# Fitting a minibinder to a loop-rich face of azurin

A tyrosine stands out on this face of azurin, offering an aromatic ring to pack against and a hydroxyl to hydrogen-bond with, amid loops rich in methionine, leucine and isoleucine. The target is a copper-binding electron carrier from Pseudomonadota, and the starting design was a helical minibinder of 73 residues.

Target sequence: MMKIIKTVLITLIVSQANSVVAASCEQTIEGNDMLQFNLKEIVMSSTCSEVTINLKHTGQLAGNIMGHNWVLSKTEDFMAVALAGGSAGPSENYVPLNDSRVIASTVIIGGGEETSVTFSLASLGIGEDYTFFCSFPGHYAIMKGAFIITN

Starting binder: MEKLAEEYFKEIIRLVAEINGEENIKEKSLRDFLEIFKGASPEDQEIMIKALEKRVEQDKKELEEFLRRKRLQ

The two are predicted to dock like this:
């Protein structure tokens, strides 16, 4: 009789697996017809091996006149990448192909659409300055923000 | 319509630069925007102008709040 009671007690103790979930490595950001992202910064933990960015276009205008993407570069490279994106044109989603300054990018989307990109943090560092922006013609001066990796 | 879009877009650039302290690339960005705007239908141009007007109003309020907080420091 004593051994049966101890077995039941052990079963009750094991039932409390803590379900604490690690910090999110995924962020949704919105772009609209007012040429605006809804976030001025995105903060990710350095414990994320990969990050996923979901872009939603909440406007109504088509992607050929109010297109948005999400492009990530070092802040020092941002202007050069944005200008090269203009030369790359719409068939390349306004992002220069095979350009090592582009850390991550999405396709261009229009109103009511959404897209995503997943990329590694392995080559990125805490204390480095990163800028995310829309590279669609005319948007990069006013649609940008900080991408921050923190402990 | 193009003149009005130009005036609103210039104001957005000015407001964003004043808030963020950035002055580069403005002329290229404006020219690129206007090329896209000129190619849009009259209906889409009207939607774009209304959106630009809303953005100007929003950025003005943000700037006023930023300056108010600065004075309280």
């Amino acid at each position: 009789m004593m051994k049966i009671i101890k077995t039941v007690l052990i079963t009750l103790i094991v039932s409390q697996a803590n379900s604490v979930v690690a910090a999110s490595c995924e962020q949704t950001i919105e772009g609209n017809d007012m040429l605006q992202f809804n976030l001025k910064e995105i903060v990710m933990s350095s414990t994320c091996s990969e990050v996923t960015i979901n872009l939603k276009h909440t406007g109504q205008l088509a992607g050929n006149i109010m297109g948005h993407n999400w492009v990530l570069s070092k802040t020092e490279d941002f202007m050069a990448v944005a200008l090269a994106g203009g030369s790359a044109g719409p068939s390349e989603n306004y992002v220069p192909l095979n350009d090592s300054r582009v850390i991550a990018s999405t396709v261009i989307i229009g109103g009511g659409e959404e897209t995503s990109v997943t990329f590694s943090l392995a080559s990125l560092g805490i204390g480095e300055d990163y800028t995310f922006f829309c590279s669609f013609p005319g948007h990069y001066a006013i649609m940008k923000g900080a991408f921050i990796i923190t402990n | 319509m193009e003149k009005l879009a130009e005036e609103y877009f210039k104001e957005i650039i000015r407001l964003v630069a004043e808030i963020n302290g950035e002055e580069n690339i403005k002329e290229k960005s404006l020219r690129d925007f206007l090329e896209i705007f000129k190619g849009a239908s009259p209906e889409d141009q009207e939607i774009m102008i209304k959106a630009l007007e809303k953005r100007v109003e929003q950025d003005k309020k943000e700037l006023e709040e930023f300056l108010r907080r600065k004075r309280l420091q």

All structures and binding changes here came from computer prediction, with nothing measured at the bench.

In the starting model, the binder's first helix lay against azurin's I142. Its second helix ran past the tyrosine, Y140, toward F136 and I65, and its third crossed L61, M66 and the stretch from D33 to Q36. Every swap below was made in the binder and compared with the current lead, initially the starting design.

## N24→D + K28→R

This variant ranked about level with the start and was not kept. Binder position 24, in a loop, had no steady target contact as either amide or acid. In the second helix, arginine lay against azurin's L83 as lysine had, probably because both have a long aliphatic stem to offer a leucine.

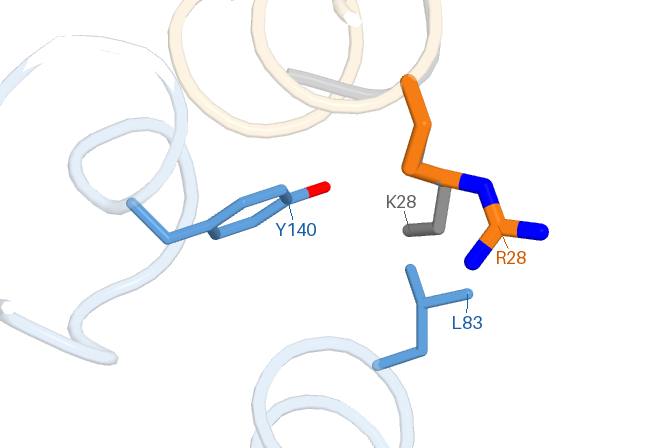
The K28→R swap near azurin's L83 and Y140, with the old side chain gray, the new one orange and target residues blue. Dashes in these pictures mark polar contacts in a single prediction; the text follows the consensus of the predictions, so the two can differ.

## A51→G

Predicted binding hardly moved with A51→G, and the lead stood. The alanine, in the third helix, had packed on azurin's D33 and M34, which glycine only grazed. Elsewhere, binder L52 took over from F9 against target L35, and binder R55 gained a hydrogen bond to the backbone of target I142. Either the methyl mattered little or these adjustments covered its loss.

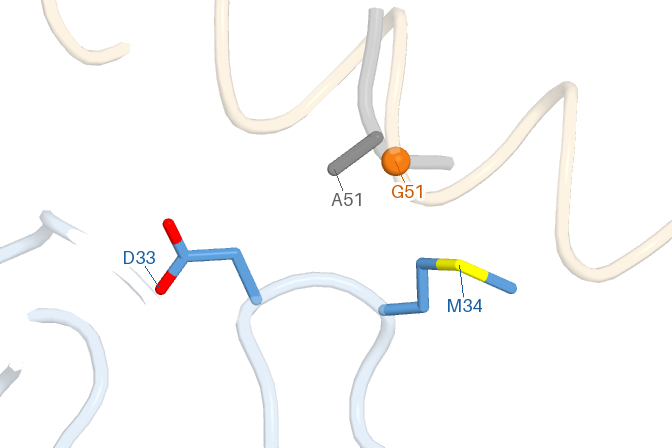
A51→G beside target D33 and M34.

## S29→L + I36→T

The pair left the ranking essentially unchanged and was set aside. In the second helix, leucine gave up serine's hydrogen bond to the backbone of azurin's G138 and packed on G138, Y140 and A141. Threonine kept target I65 and F136 but no longer reached P137. Binder D32 lost its hydrogen bond to Y140, while R55 again found the I142 backbone. Gains and losses may have cancelled.

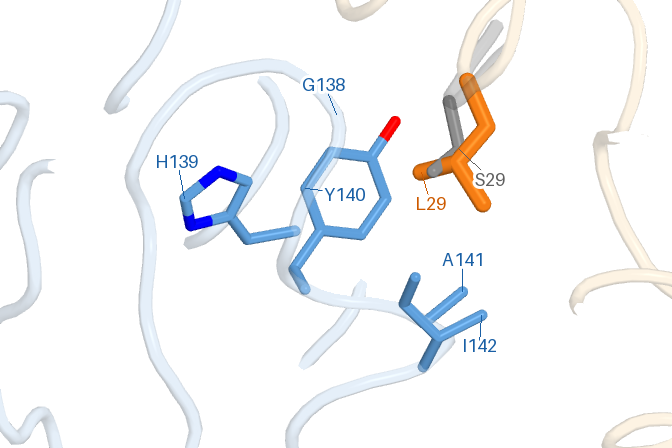
S29→L against the target loop from G138 to I142.

## E22→T + D44→K

By the model, this variant was about as likely to bind as the lead, which stayed. Threonine at loop position 22 lost the salt bridge to azurin's K144. In the third helix, D44 had rested on target L61 and I65, whereas lysine kept only I65. Binder I13 replaced V16 against target I142, and I47 slipped off target Q60. Neither the lost bridge nor the charge reversal showed a net cost in this combination.

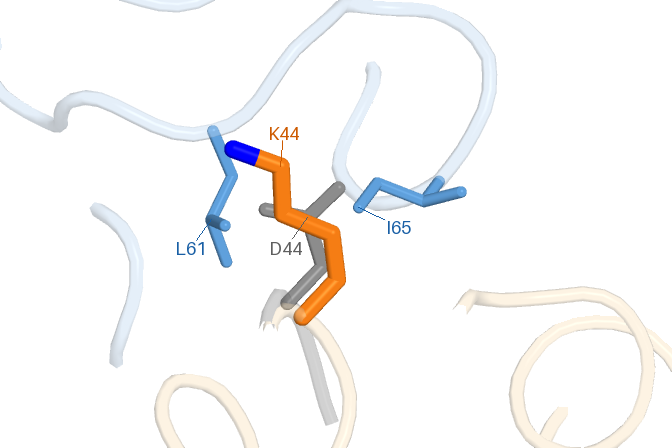
D44→K next to target L61 and I65.

## I36→V

Trimming I36 to valine made no appreciable difference to the ranking, so isoleucine remained. Valine still packed on azurin's I65 and F136 but fell short of P137, suggesting that the proline contact was dispensable.

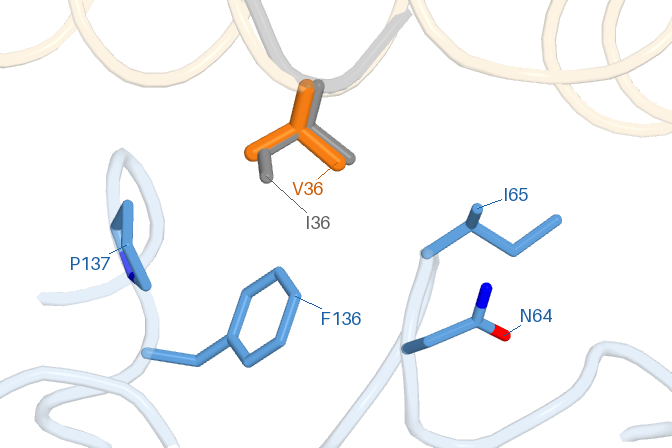
I36→V among target N64, I65, F136 and P137.

## K28→R

Alone, K28→R ranked alongside the lead and was not adopted. Arginine again lay on azurin's L83, and binder I13 picked up target I142. With a leucine as its partner, the guanidinium group apparently had nothing to add.

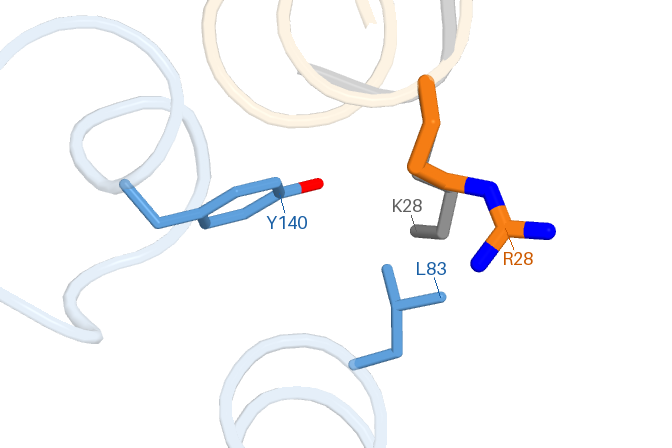
K28→R near target L83 and Y140.

## I36→T

I36→T by itself left predicted binding much the same and was not carried forward. Like valine, threonine held azurin's I65 and F136 and lost P137, while binder R55 bonded to the target's I142 backbone. The spot seemed content with a small branched side chain, even one bearing a hydroxyl.

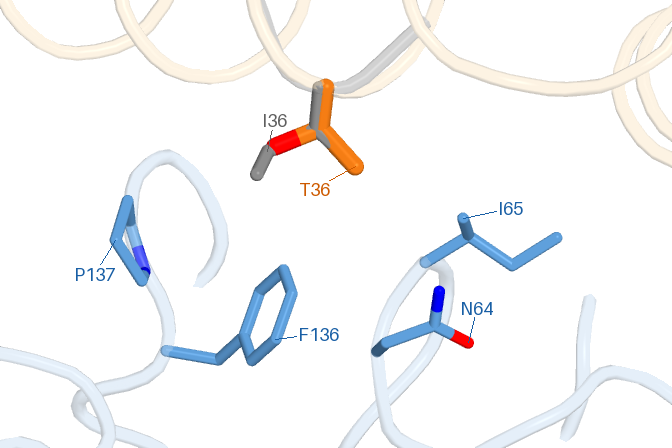
I36→T with target N64, I65, F136 and P137.

## I47→M

The model ranked I47→M on a par with the lead, and the design stayed as it was. This third-helix isoleucine had packed on azurin's Q60 and L61; the more flexible methionine kept only L61. Binder L52 gained target L35, and V16 left target I142, with no evident net effect.

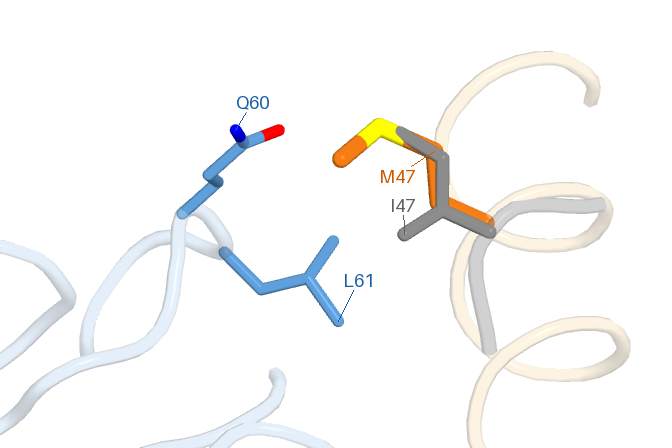
I47→M facing target Q60 and L61.

## K28→I + R55→Q

Predicted binding was weaker with these swaps, and both were dropped. Isoleucine preserved the packing on azurin's L83. In the third helix, R55 had hydrogen-bonded to the backbone of target M34 and L35 while lying along M34 and Q36; glutamine kept the packing but lost the bonds. Binder Q58 also lost its bond to Q36, and V16 and I47 came off target I142 and Q60, respectively.

Arginine's reach and multiple donors suit exposed backbone carbonyls, so its removal is the likelier cause, though neither swap was tested alone.

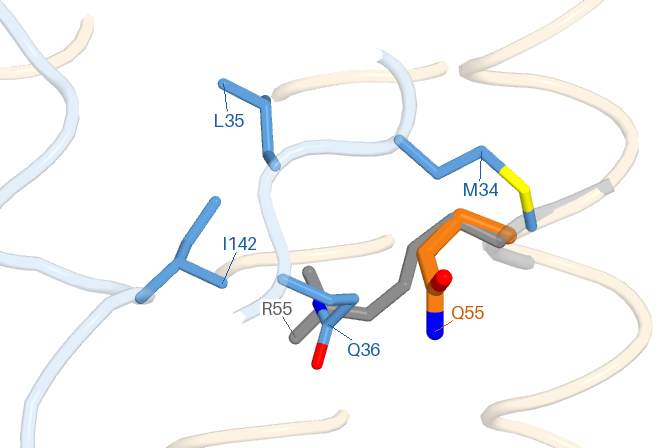
R55→Q near target M34, L35, Q36 and I142.

## I47→E

I47→E ranked roughly even with the lead and was left behind. Glutamate lost azurin's Q60 and only brushed L61. Binder F9 also left target L35 and I142, and I12 left I142. The contacts do not explain why so much lost packing cost so little.

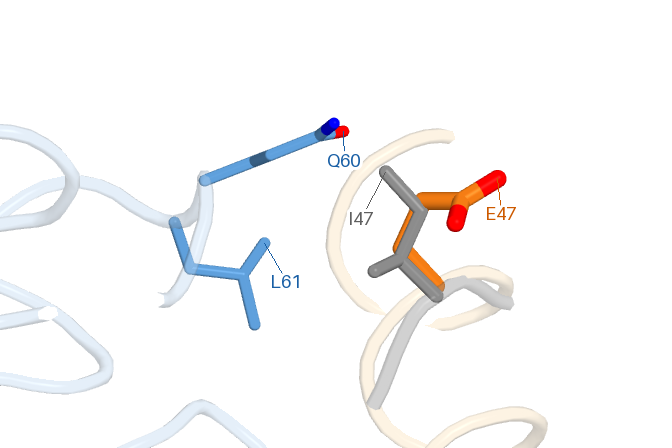
I47→E beside target Q60 and L61.

## N20→D

N20→D ranked higher and became the current lead. The asparagine, in the first helix, had scarcely reached azurin's K144, whereas aspartate formed a salt bridge with it. Binder E23 also paired with that lysine, while E22 let go. Farther off, R55 gained the target's I142 backbone and F9 lost target L35.

Because the side chains are nearly identical in size, charge is the natural explanation. A carboxylate held on a helix may be a better-placed partner for K144 than one in the neighbouring loop.

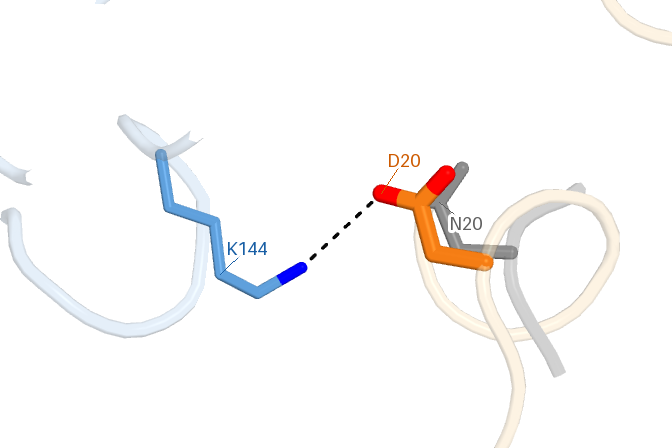
N20→D with target K144.

## I13→V + Q58→I

Against the new lead, this pair showed no real change in predicted binding and was not retained. Position 13, in the first helix, only skimmed azurin's I142 with either side chain. At 58, in the third helix, isoleucine traded the hydrogen bond to target Q36 for packing on M34, apparently an even exchange. Binder F9 also reached target G138.

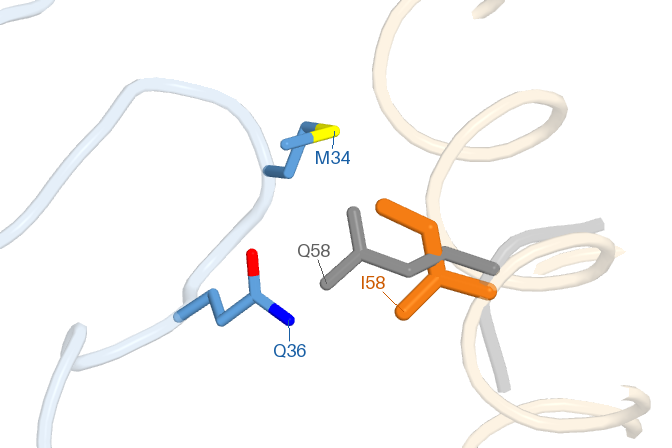
Q58→I near target M34 and Q36.

## D32→E

Lengthening D32 to glutamate left the rank about where it was, and aspartate stayed. This second-helix residue had packed on azurin's P137 and hydrogen-bonded to Y140. Glutamate kept both, adding packing on Y140 and a bond to the G138 backbone. Meanwhile, binder E23 lost target K144 and N24 lost a contact with target M79, perhaps offsetting the local gain.

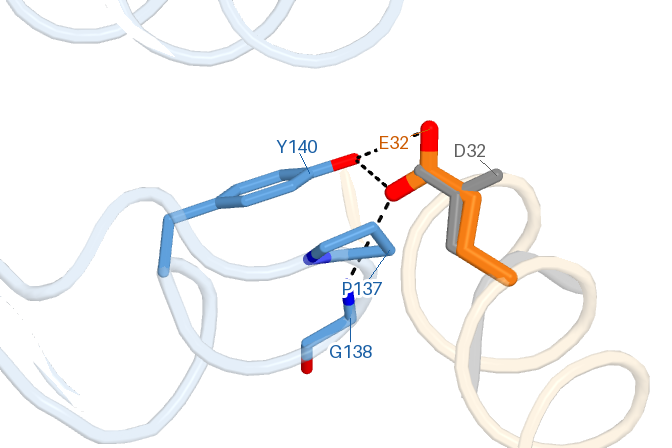
D32→E against target P137, G138 and Y140.

## D44→R

By the model, D44→R was less likely to bind, so the lead held. Arginine kept azurin's I65 but lost L61. Binder M48 came off target M66, N24 came off M79, and R55 lost the I142 backbone, although F9 gained target L35 and G138.

Lysine had also lost L61 without a drop, albeit in the starting design and alongside E22→T, so neither that loss nor positive charge is a sufficient explanation. The bulkier guanidinium may have disturbed how the third helix sat.

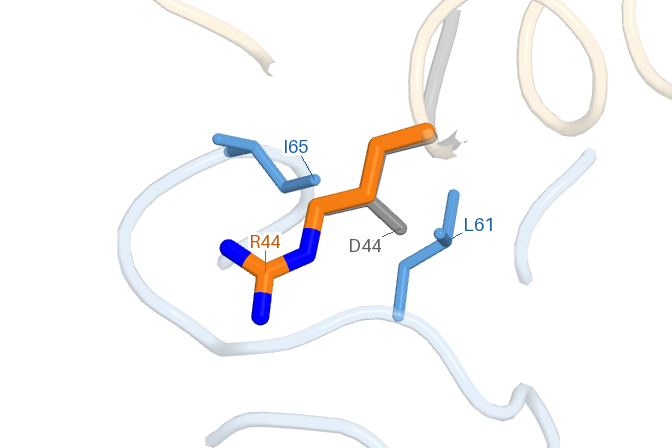
D44→R beside target L61 and I65.

## I13→Y + D32→L

This variant ranked far lower and was discarded. The binder adopted a different pose. Position 13, formerly at the fringe of azurin's I142, now put a tyrosine on P137, while leucine at 32 left P137 and Y140 for target L35 and I142.

Adding a large ring and replacing an acid with a hydrophobe may have favored another way of docking. Either swap, or both, could be responsible.

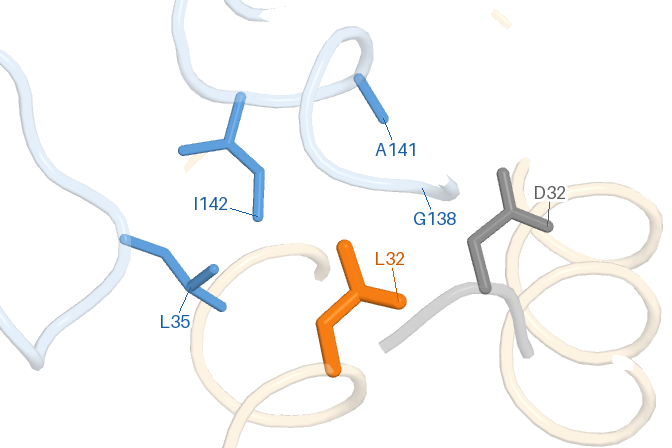
D32→L with target L35, G138, A141 and I142, the old binder laid onto the new pose.

## E6→K + S29→L

Predicted binding was stronger with this pair, which became the current lead. Position 6, in the first helix, made no steady target contact before or after. L29 again exchanged serine's backbone hydrogen bond for packing on azurin's G138, Y140 and A141. Binder F9 gained target G138 and Q58 gained M34, while E23 lost K144 and N24 lost M79.

Leucine's broader cover of the tyrosine loop is a plausible reason. However, it had brought no gain alongside I36→T in the starting design, so the background or an indirect effect of K6 may have mattered.

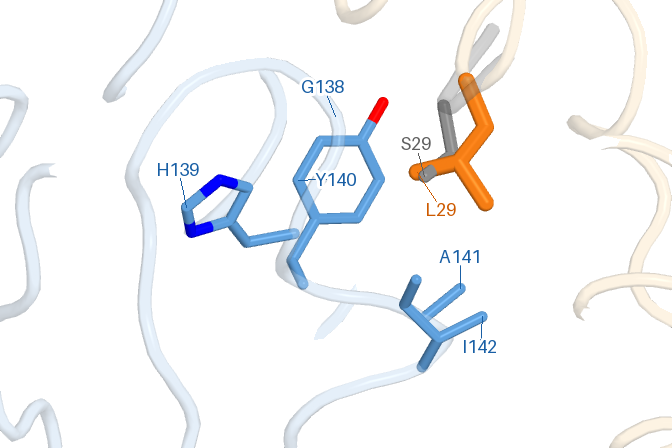
S29→L along target G138, H139, Y140, A141 and I142.

## The final design

The best design overall carried E6→K + N20→D + S29→L. It ranked far higher than the start, and its interface was predicted with confidence.

Final binder: MEKLAKEYFKEIIRLVAEIDGEENIKEKLLRDFLEIFKGASPEDQEIMIKALEKRVEQDKKELEEFLRRKRLQ

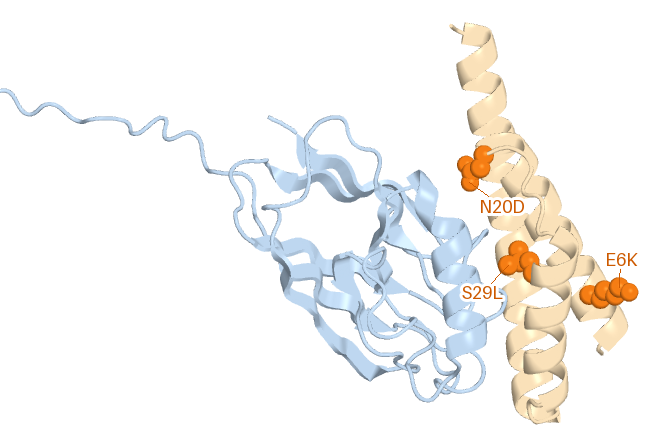
The final complex, with the target pale blue, the binder pale orange and side chains that differ from the start as orange spheres.

## What this target wants

The predictions favor a hydrophobic centre with well-placed charges around it. In the final model, binder F9, I12 and V16 covered azurin's I142, I25 and L29 packed on Y140, F33 met L35, and M48 met M66. Of these, only position 29 was varied, and leucine helped only in one combination.

The clearest preference was for aspartate at binder position 20, facing target K144. Arginine at 55 also looks worth keeping for its bonds to the target backbone. Binder E62 paired with target K40, though its value went untested.

Other positions were forgiving: 36 accepted smaller branched residues, 47 methionine or glutamate, 51 glycine, 28 arginine, and 32 either acid. The predictions argue against arginine at 44, against K28→I + R55→Q, and most strongly against combining tyrosine at 13 with leucine at 32.